User: The target is a glutamate--tRNA ligase family protein from Nitrobacteraceae: DGLFAAGVPYALRLDMAAAIALAGELSWQELGKGPDGETGTIAARPEAWGDVIIARKETPTSYHLSVVIDDALQGITEVVRGADLFWSTSVHRLLQHLLGLPAPVYRHHALLRDAEGRKLSKSTGSTGL

The starting design is a 63-residue minibinder: RRRRRRIRRARRIFRRMLNRLDILASLLKSEAVELSFEEKKEKLKKIIENHYKNYFEYLDSQQ

In silico complex, binder last:
């Protein structure tokens, strides 16, 4: 592809300040609870995430971009996932807005942890889609 | 029948999203290499199209 210099790695990052200025205030509807009990209408805080990576030269879409597109294409209207992803919803909501994708409602749930408080990392068949 | 409707819906959403990529591309910064708006837009479009090409081919094959 003649649009990019061969062999030079690069990343495409979102200019978060510009994105926020264009998008304005955003929120999502939370049916579960965030880490501090947050629920209901949650104000997105995408500024806390900075200039997140959207794409790299040699890889497909970033996690954040892939998640929002996948949810939209699959017709997901309610996203169920662990509370460790609660605040990342701020980035996902912003991307949904910028791309004109539907916004689902979210239901975040507490994660299983061992006696030392470490997250149990292995997912089961009952985890969210 | 319901599956075919879901495929048509997914393709419509995907096409509409591709038509809005200039908004996202206008908000991208490139690292390491200076890219023009058109280069960023084309890279973004190509990455998304390639990533989801097999998804749509898979859906079509399950008819």
């Amino acid at each position: 592809d003649g649009l990019f210099a061969a062999g030079v790695p690069y990343a495409l990052r979102l200019d978060m300040a510009a994105a926020i200025a264009l998008a304005g205030e955003l929120s999502w509807q939370e049916l579960g609870k965030g880490p501090d009990g947050e629920t209901g209408t949650i104000a997105a805080r995408p500024e806390a995430w900075g200039d997140v990576i959207i794409a790299r030269k040699e890889t497909p879409t970033s996690y954040h971009l892939s998640v929002v597109i996948d949810d939209a294409l699959q017709g997901i209207t309610e996203v169920v996932r662990g509370a460790d992803l609660f605040w990342s919803t701020s980035v996902h909501r912003l991307l949904q807005h910028l791309l004109g994708l539907p916004a689902p409602v979210y239901r975040h749930h507490a994660l299983l942890r061992d006696a030392e408080g470490r997250k149990l990392s292995k997912s089961t068949g009952s985890t969210g889609l | 029948r319901r599956r075919r409707r879901r495929i048509r819906r997914a393709r419509r959403i995907f096409r509409r999203m591709l038509n809005r990529l200039d908004i996202l591309a206008s908000l991208l910064k490139s690292e390491a290499v200076e890219l023009s708006f058109e280069e960023k837009k084309e890279k973004l479009k190509k990455i998304i199209e390639n990533h989801y090409k097999n998804y749509f081919e898979y859906l079509d094959s399950q008819q």

How does it sit?

Reply: Its first helix lies across target A72, L73 and L99. A short strand pairs with the target backbone at A11 and R13, a loop covers target Y10, and the second helix runs past target L12, L65 and I69. Every structure and change in binding described here is computed, not measured.

User: Round 1 changes the binder's E to M at position 39, K to R at 43 and L to K at 44. What happens?

Reply: Binder K43 hydrogen-bonds to target Y10 and K57, L44 grazes target I54 and L65, and E39 has no lasting partner. Predicted affinity decreases sharply. M39 and K44 reach target L12, but R43 loses its hold. A charge near hydrophobic residues may be costly, though no replacement is isolated.

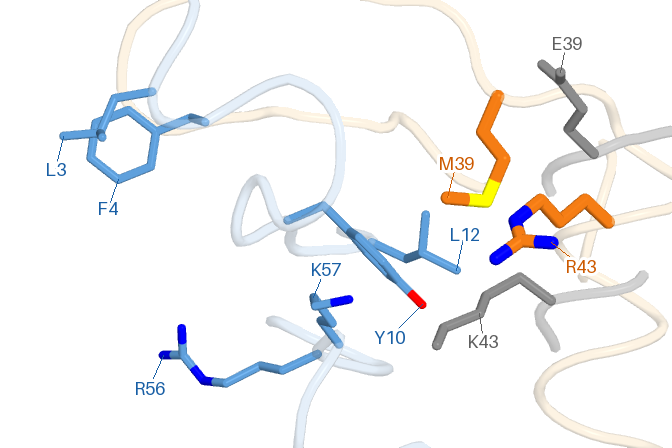
K to R at 43 and E to M at 39 by target Y10, L12 and K57, with old side chains gray, new ones orange and target residues blue. Each close-up shows one of several predicted models, with close polar atoms joined by dashes; the text counts only contacts that most of the models share.

User: What about L to R at position 24, L to I at 28 and I to A at 48?

Reply: The originals touch target L99, the L12/L14/I54 patch and L65/I69, respectively. The variant ranks about level, so the start remains the baseline. Binder I28 keeps the patch, while R24 hydrogen-bonds to target L98's backbone, perhaps offsetting the packing lost at 48.

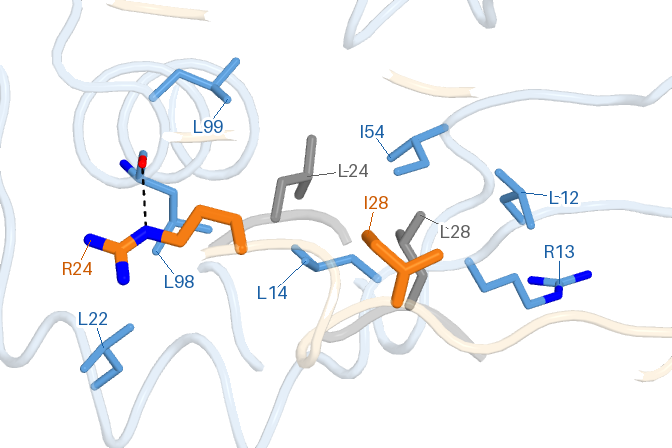
L to I at 28 and L to R at 24, with target L14, I54 and L98.

User: And K to A at position 29 with S to A at 30?

Reply: Binder K29 forms a salt bridge with target D51, and S30 skims target A11 and L12. Predicted affinity is essentially unchanged. The bridge goes, but A29 retains the backbone hydrogen bond to target R13, suggesting that strand pairing matters more here than charge.

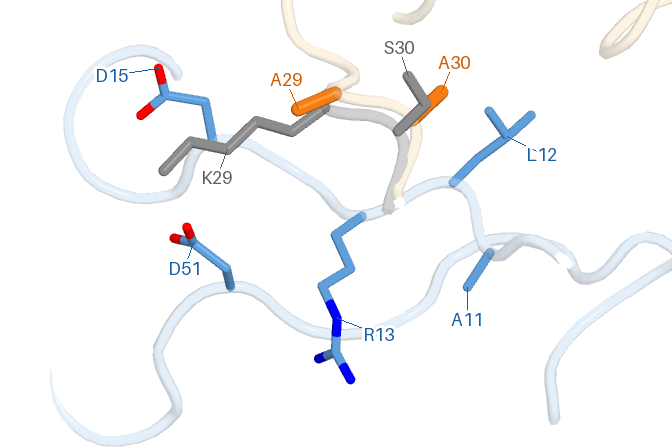
K to A at 29 and S to A at 30, near target R13, D15 and D51.

User: M to N at position 17 and I to Q at 23?

Reply: Binder M17 rests against target I69, L99 and L101, while I23 hardly reaches target L98. This variant ranks higher and becomes the baseline. Q23 meets target L22 and hydrogen-bonds to the L98 backbone, which may outweigh N17's looser packing. Binder R9 also shifts its bonding from target A72 to the L73 and Q74 backbone.

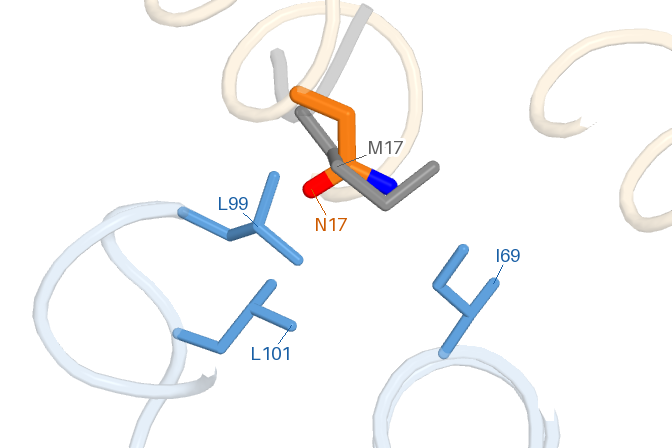
M to N at 17, beside target I69, L99 and L101.

User: Round 5 has K to V at position 40, L to R at 44 and Y to L at 55.

Reply: Binder K40 brushes target L12, L44 lies near target I54 and L65, and Y55 leans on target L73 and Q74. The predicted effect is strongly negative. No reliable bound arrangement emerges, so contacts cannot explain it, although position 44 again receives a charge.

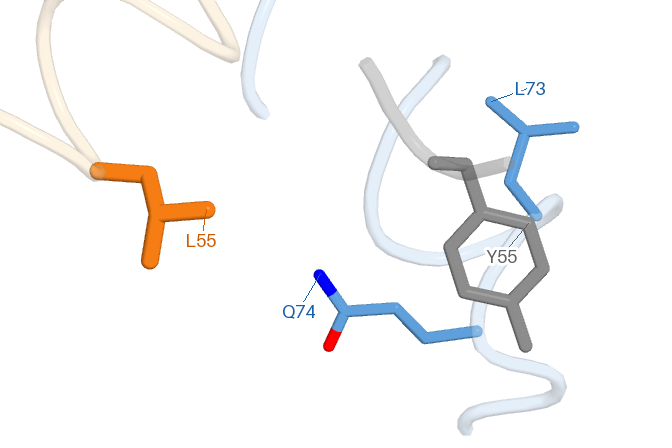
Y to L at 55, overlaid on the baseline pose by target L73 and Q74.

User: How do A to H at position 10 and S to T at 30 fare?

Reply: Binder A10 only grazes target L73, as S30 does target A11 and L12. The pair ranks far lower. H10 bonds to target L73's backbone and T30 meets target L12, but binder R9 loses its grip on target L73 through G75. Histidine may be displacing a more useful partner.

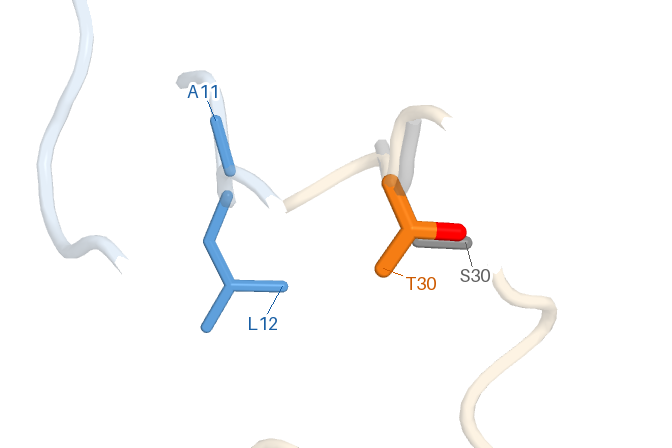
S to T at 30, with target A11 and L12.

User: R to K at position 9 and L to A at 35?

Reply: Binder R9 bonds to the backbone of target L73 and Q74, and L35 covers target Y10 and L12. The replacements are predicted to weaken binding greatly. Both sets of contacts vanish. Lysine has fewer hydrogen-bonding groups and alanine less reach, so either could be responsible.

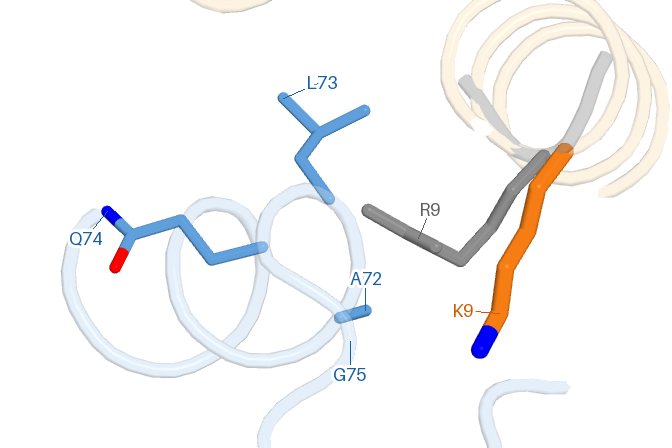
R to K at 9, by target L73, Q74 and G75.

User: V to L at position 33 and L to D at 44?

Reply: Binder V33 sits on target V8 and Y10, while L44 lightly contacts target I54 and L65. Predicted affinity decreases steeply, and the binder cannot be placed with confidence. The cost of burying aspartate is a plausible cause, though L33 may contribute.

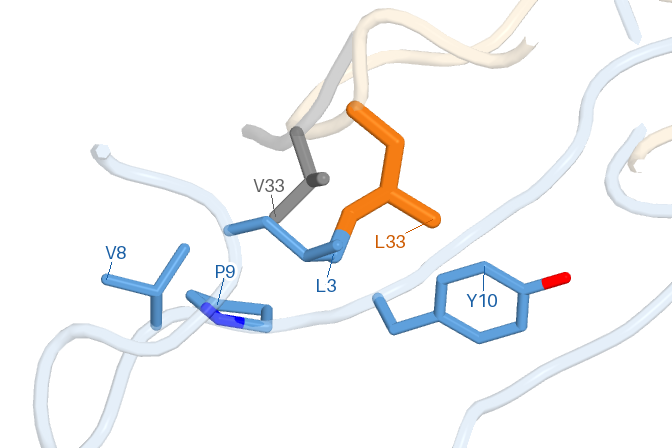
V to L at 33, near target V8, P9 and Y10.

User: Round 9 brings R to K at position 20 and K to E at 46.

Reply: Binder R20 hydrogen-bonds to the backbone of target H97 and L98, whereas K46 has no stable contact. The predicted effect is neutral. K20 loses those bonds but lies against target L98 through G100, which apparently suffices. Binder E46 stays unengaged.

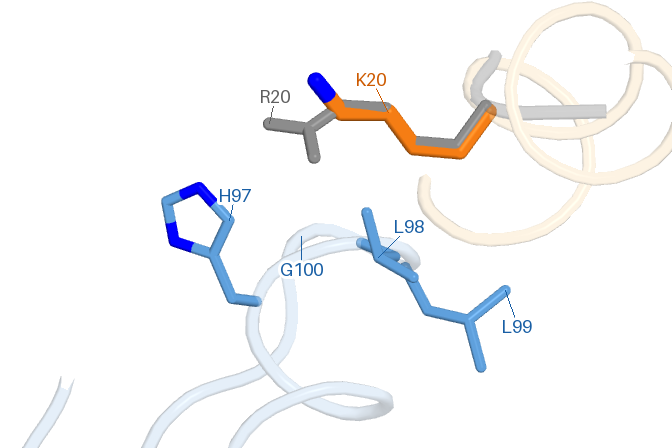
R to K at 20, with target H97 through G100.

User: K to I at position 43 and K to R at 46?

Reply: In this baseline, binder K43 touches target L12 and K46 is free. The ranking hardly moves. I43 spreads over target L3, F4, Y10 and L12, and R46 reaches target F4. The contacts do not explain why this extra packing brings no gain.

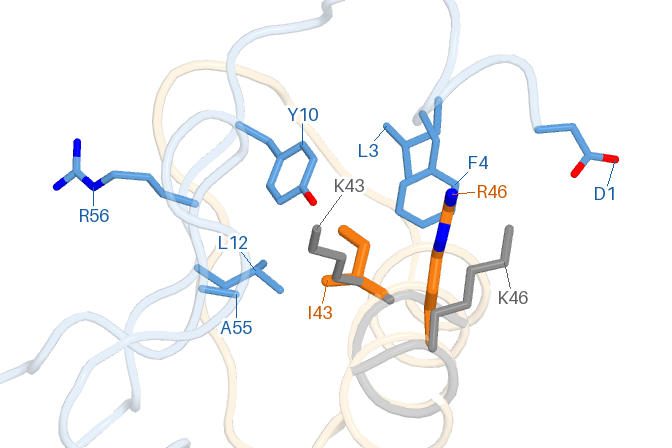
K to I at 43 and K to R at 46, by target L3, F4, Y10 and L12.

User: R to E at position 16 and K to R at 43?

Reply: Binder R16 skirts target L99, G100 and P102, and K43 rests on target L12. Predicted binding holds steady. R43 hydrogen-bonds to target Y10, possibly balancing the bonds that binder R20 and Q23 lose to target L98. Tolerance of R43 here makes it a less likely culprit in round 1.

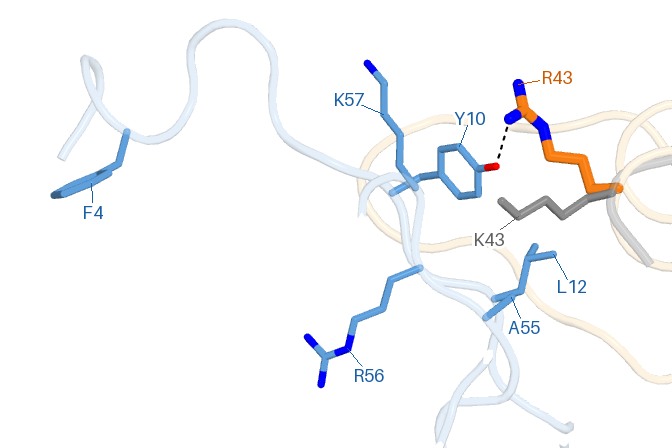
K to R at 43, near target Y10 and L12.

User: What of L to V at position 28, A to E at 32 and Y to F at 52?

Reply: Binder L28 contacts target L12, L14 and I54. A32 just reaches target P9 and Y10, and Y52 target L73. The variant ranks about the same. V28 keeps target L14 and I54, and the other two remain peripheral, probably leaving little disturbed.

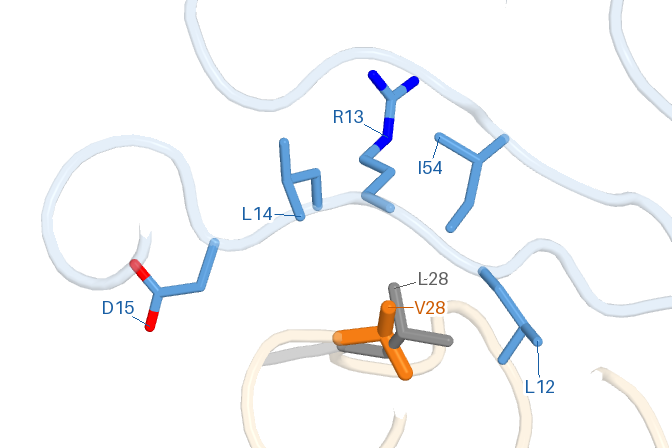
L to V at 28, with target L12, L14 and I54.

User: Round 13 pairs L to D at position 27 with L to K at 44.

Reply: Binder L27 nestles against target A18, A19 and L98, and L44 borders target I54 and L65. The pair is predicted to impair binding severely, leaving no trustworthy pose. Both replacements put charges in hydrophobic surroundings, where shedding water is probably costly.

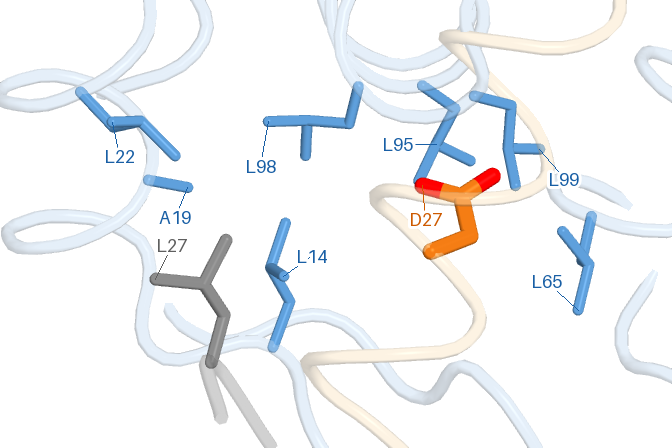
L to D at 27, overlaid on the baseline pose among target A19, L22 and L98.

User: L to Y at position 28 and K to E at 46?

Reply: Binder L28 occupies the target's L12/L14/I54 patch, while K46 lacks a partner. This design ranks much lower. Y28 still touches target L14 and I54, but binder Q23 loses its bond to target L98. Since E46 is tolerated in round 9, tyrosine's bulk is the likelier problem.

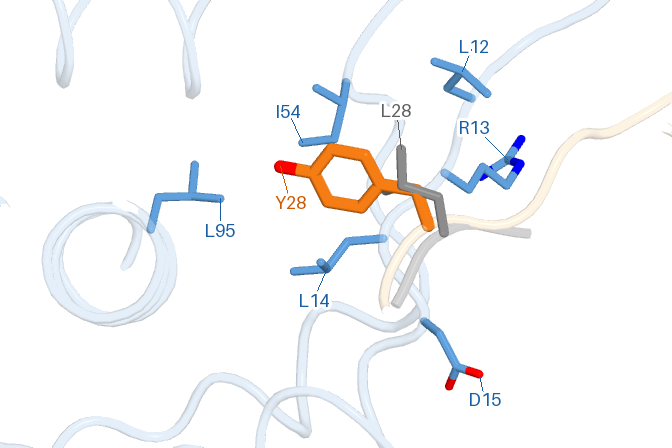
L to Y at 28, beside target L12, L14 and I54.

User: R to N at position 9, R to I at 20 and V to N at 33?

Reply: The arginines bond to the target backbone at L73/Q74 and H97/L98, and binder V33 covers target V8 and Y10. The predicted effect is negative. N9 bonds to target A72 and L73, I20 keeps only target L99, and N33 disengages. Lost loop packing may matter, but the effects cannot be separated.

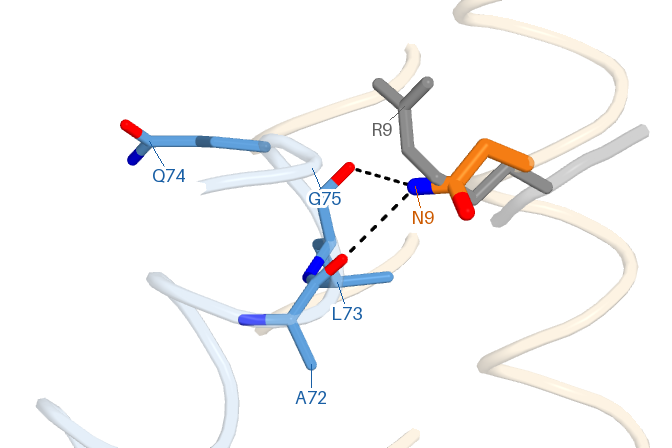
R to N at 9, with target A72 through G75.

User: L to F at position 27, K to T at 29 and E to D at 39?

Reply: Binder L27 touches target A18, A19 and L98, K29 pairs with target D51, and E39 is unengaged. Predicted affinity stays about level. F27 adds target L22 and T29 gives up the salt bridge. Both keep their backbone hydrogen bonds, which may explain the tolerance.

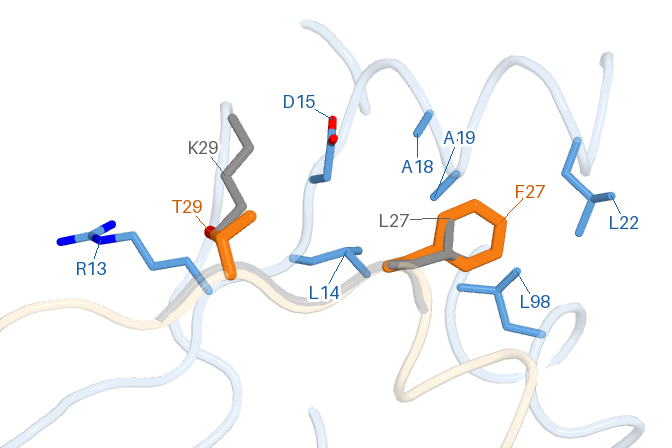
L to F at 27 and K to T at 29, near target R13, D15, L22 and L98.

User: N to M at position 17, L to A at 28 and L to F at 44?

Reply: Binder N17 grazes target I69, L99 and L101, L28 contacts target L12, L14 and I54, and L44 scarcely reaches target I54 and L65. The combination is predicted to strengthen binding and becomes the baseline. M17 regains its packing and adds target L73. F44 settles against target L12, I54 and L65, while A28 withdraws from its patch. Alanine may make room for the ring, though no replacement can take sole credit.

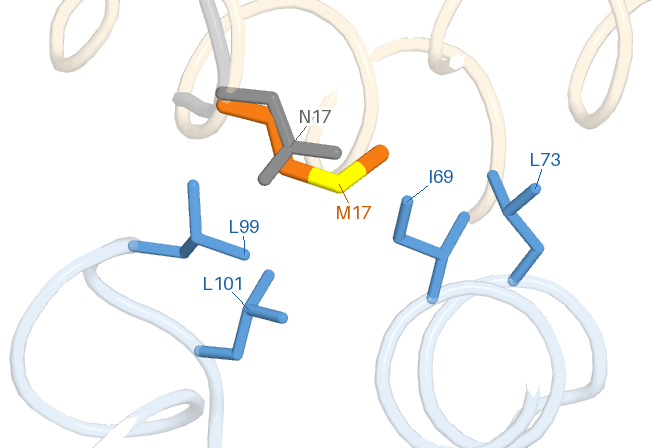
N to M at 17, among target I69, L73, L99 and L101.

User: Which design is best overall, and what does this target want?

Reply: The round 17 design, which ranks higher than the start and has a confidently modelled interface. It carries I to Q at position 23, L to A at 28 and L to F at 44, with M17 restored: RRRRRRIRRARRIFRRMLNRLDQLASLAKSEAVELSFEEKKEKFKKIIENHYKNYFEYLDSQQ

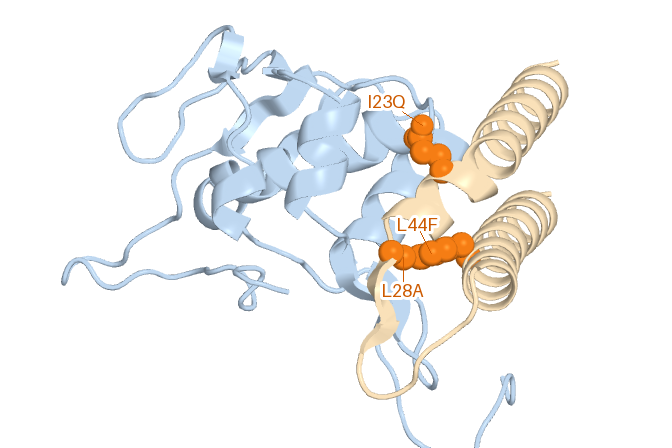
The final complex, with the target pale blue, the binder pale orange and side chains differing from the start as orange spheres.

The predictions favor hydrophobic side chains at the centre of the interface: binder I13 and M17 around target L73 and L101, leucine or phenylalanine at 27 against target A18 and L98, and F44 on target L12, I54 and L65, accompanied by a small residue at 28. Binder V33 and L35 supply nonpolar cover for target Y10.

Around these, they favor hydrogen bonds to the target backbone, from the side chains of binder R9, R20 and Q23 and the main chain at 27, 29 and 31. Side chains at 29, 43 and 46 appear more forgiving, and lysine can serve at 20.

They disfavor charge at 44 most consistently. Tyrosine at 28, aspartate at 27, histidine at 10 and replacements of binder R9, V33 or L35 also accompany weaker predicted binding, though each appears only alongside other changes.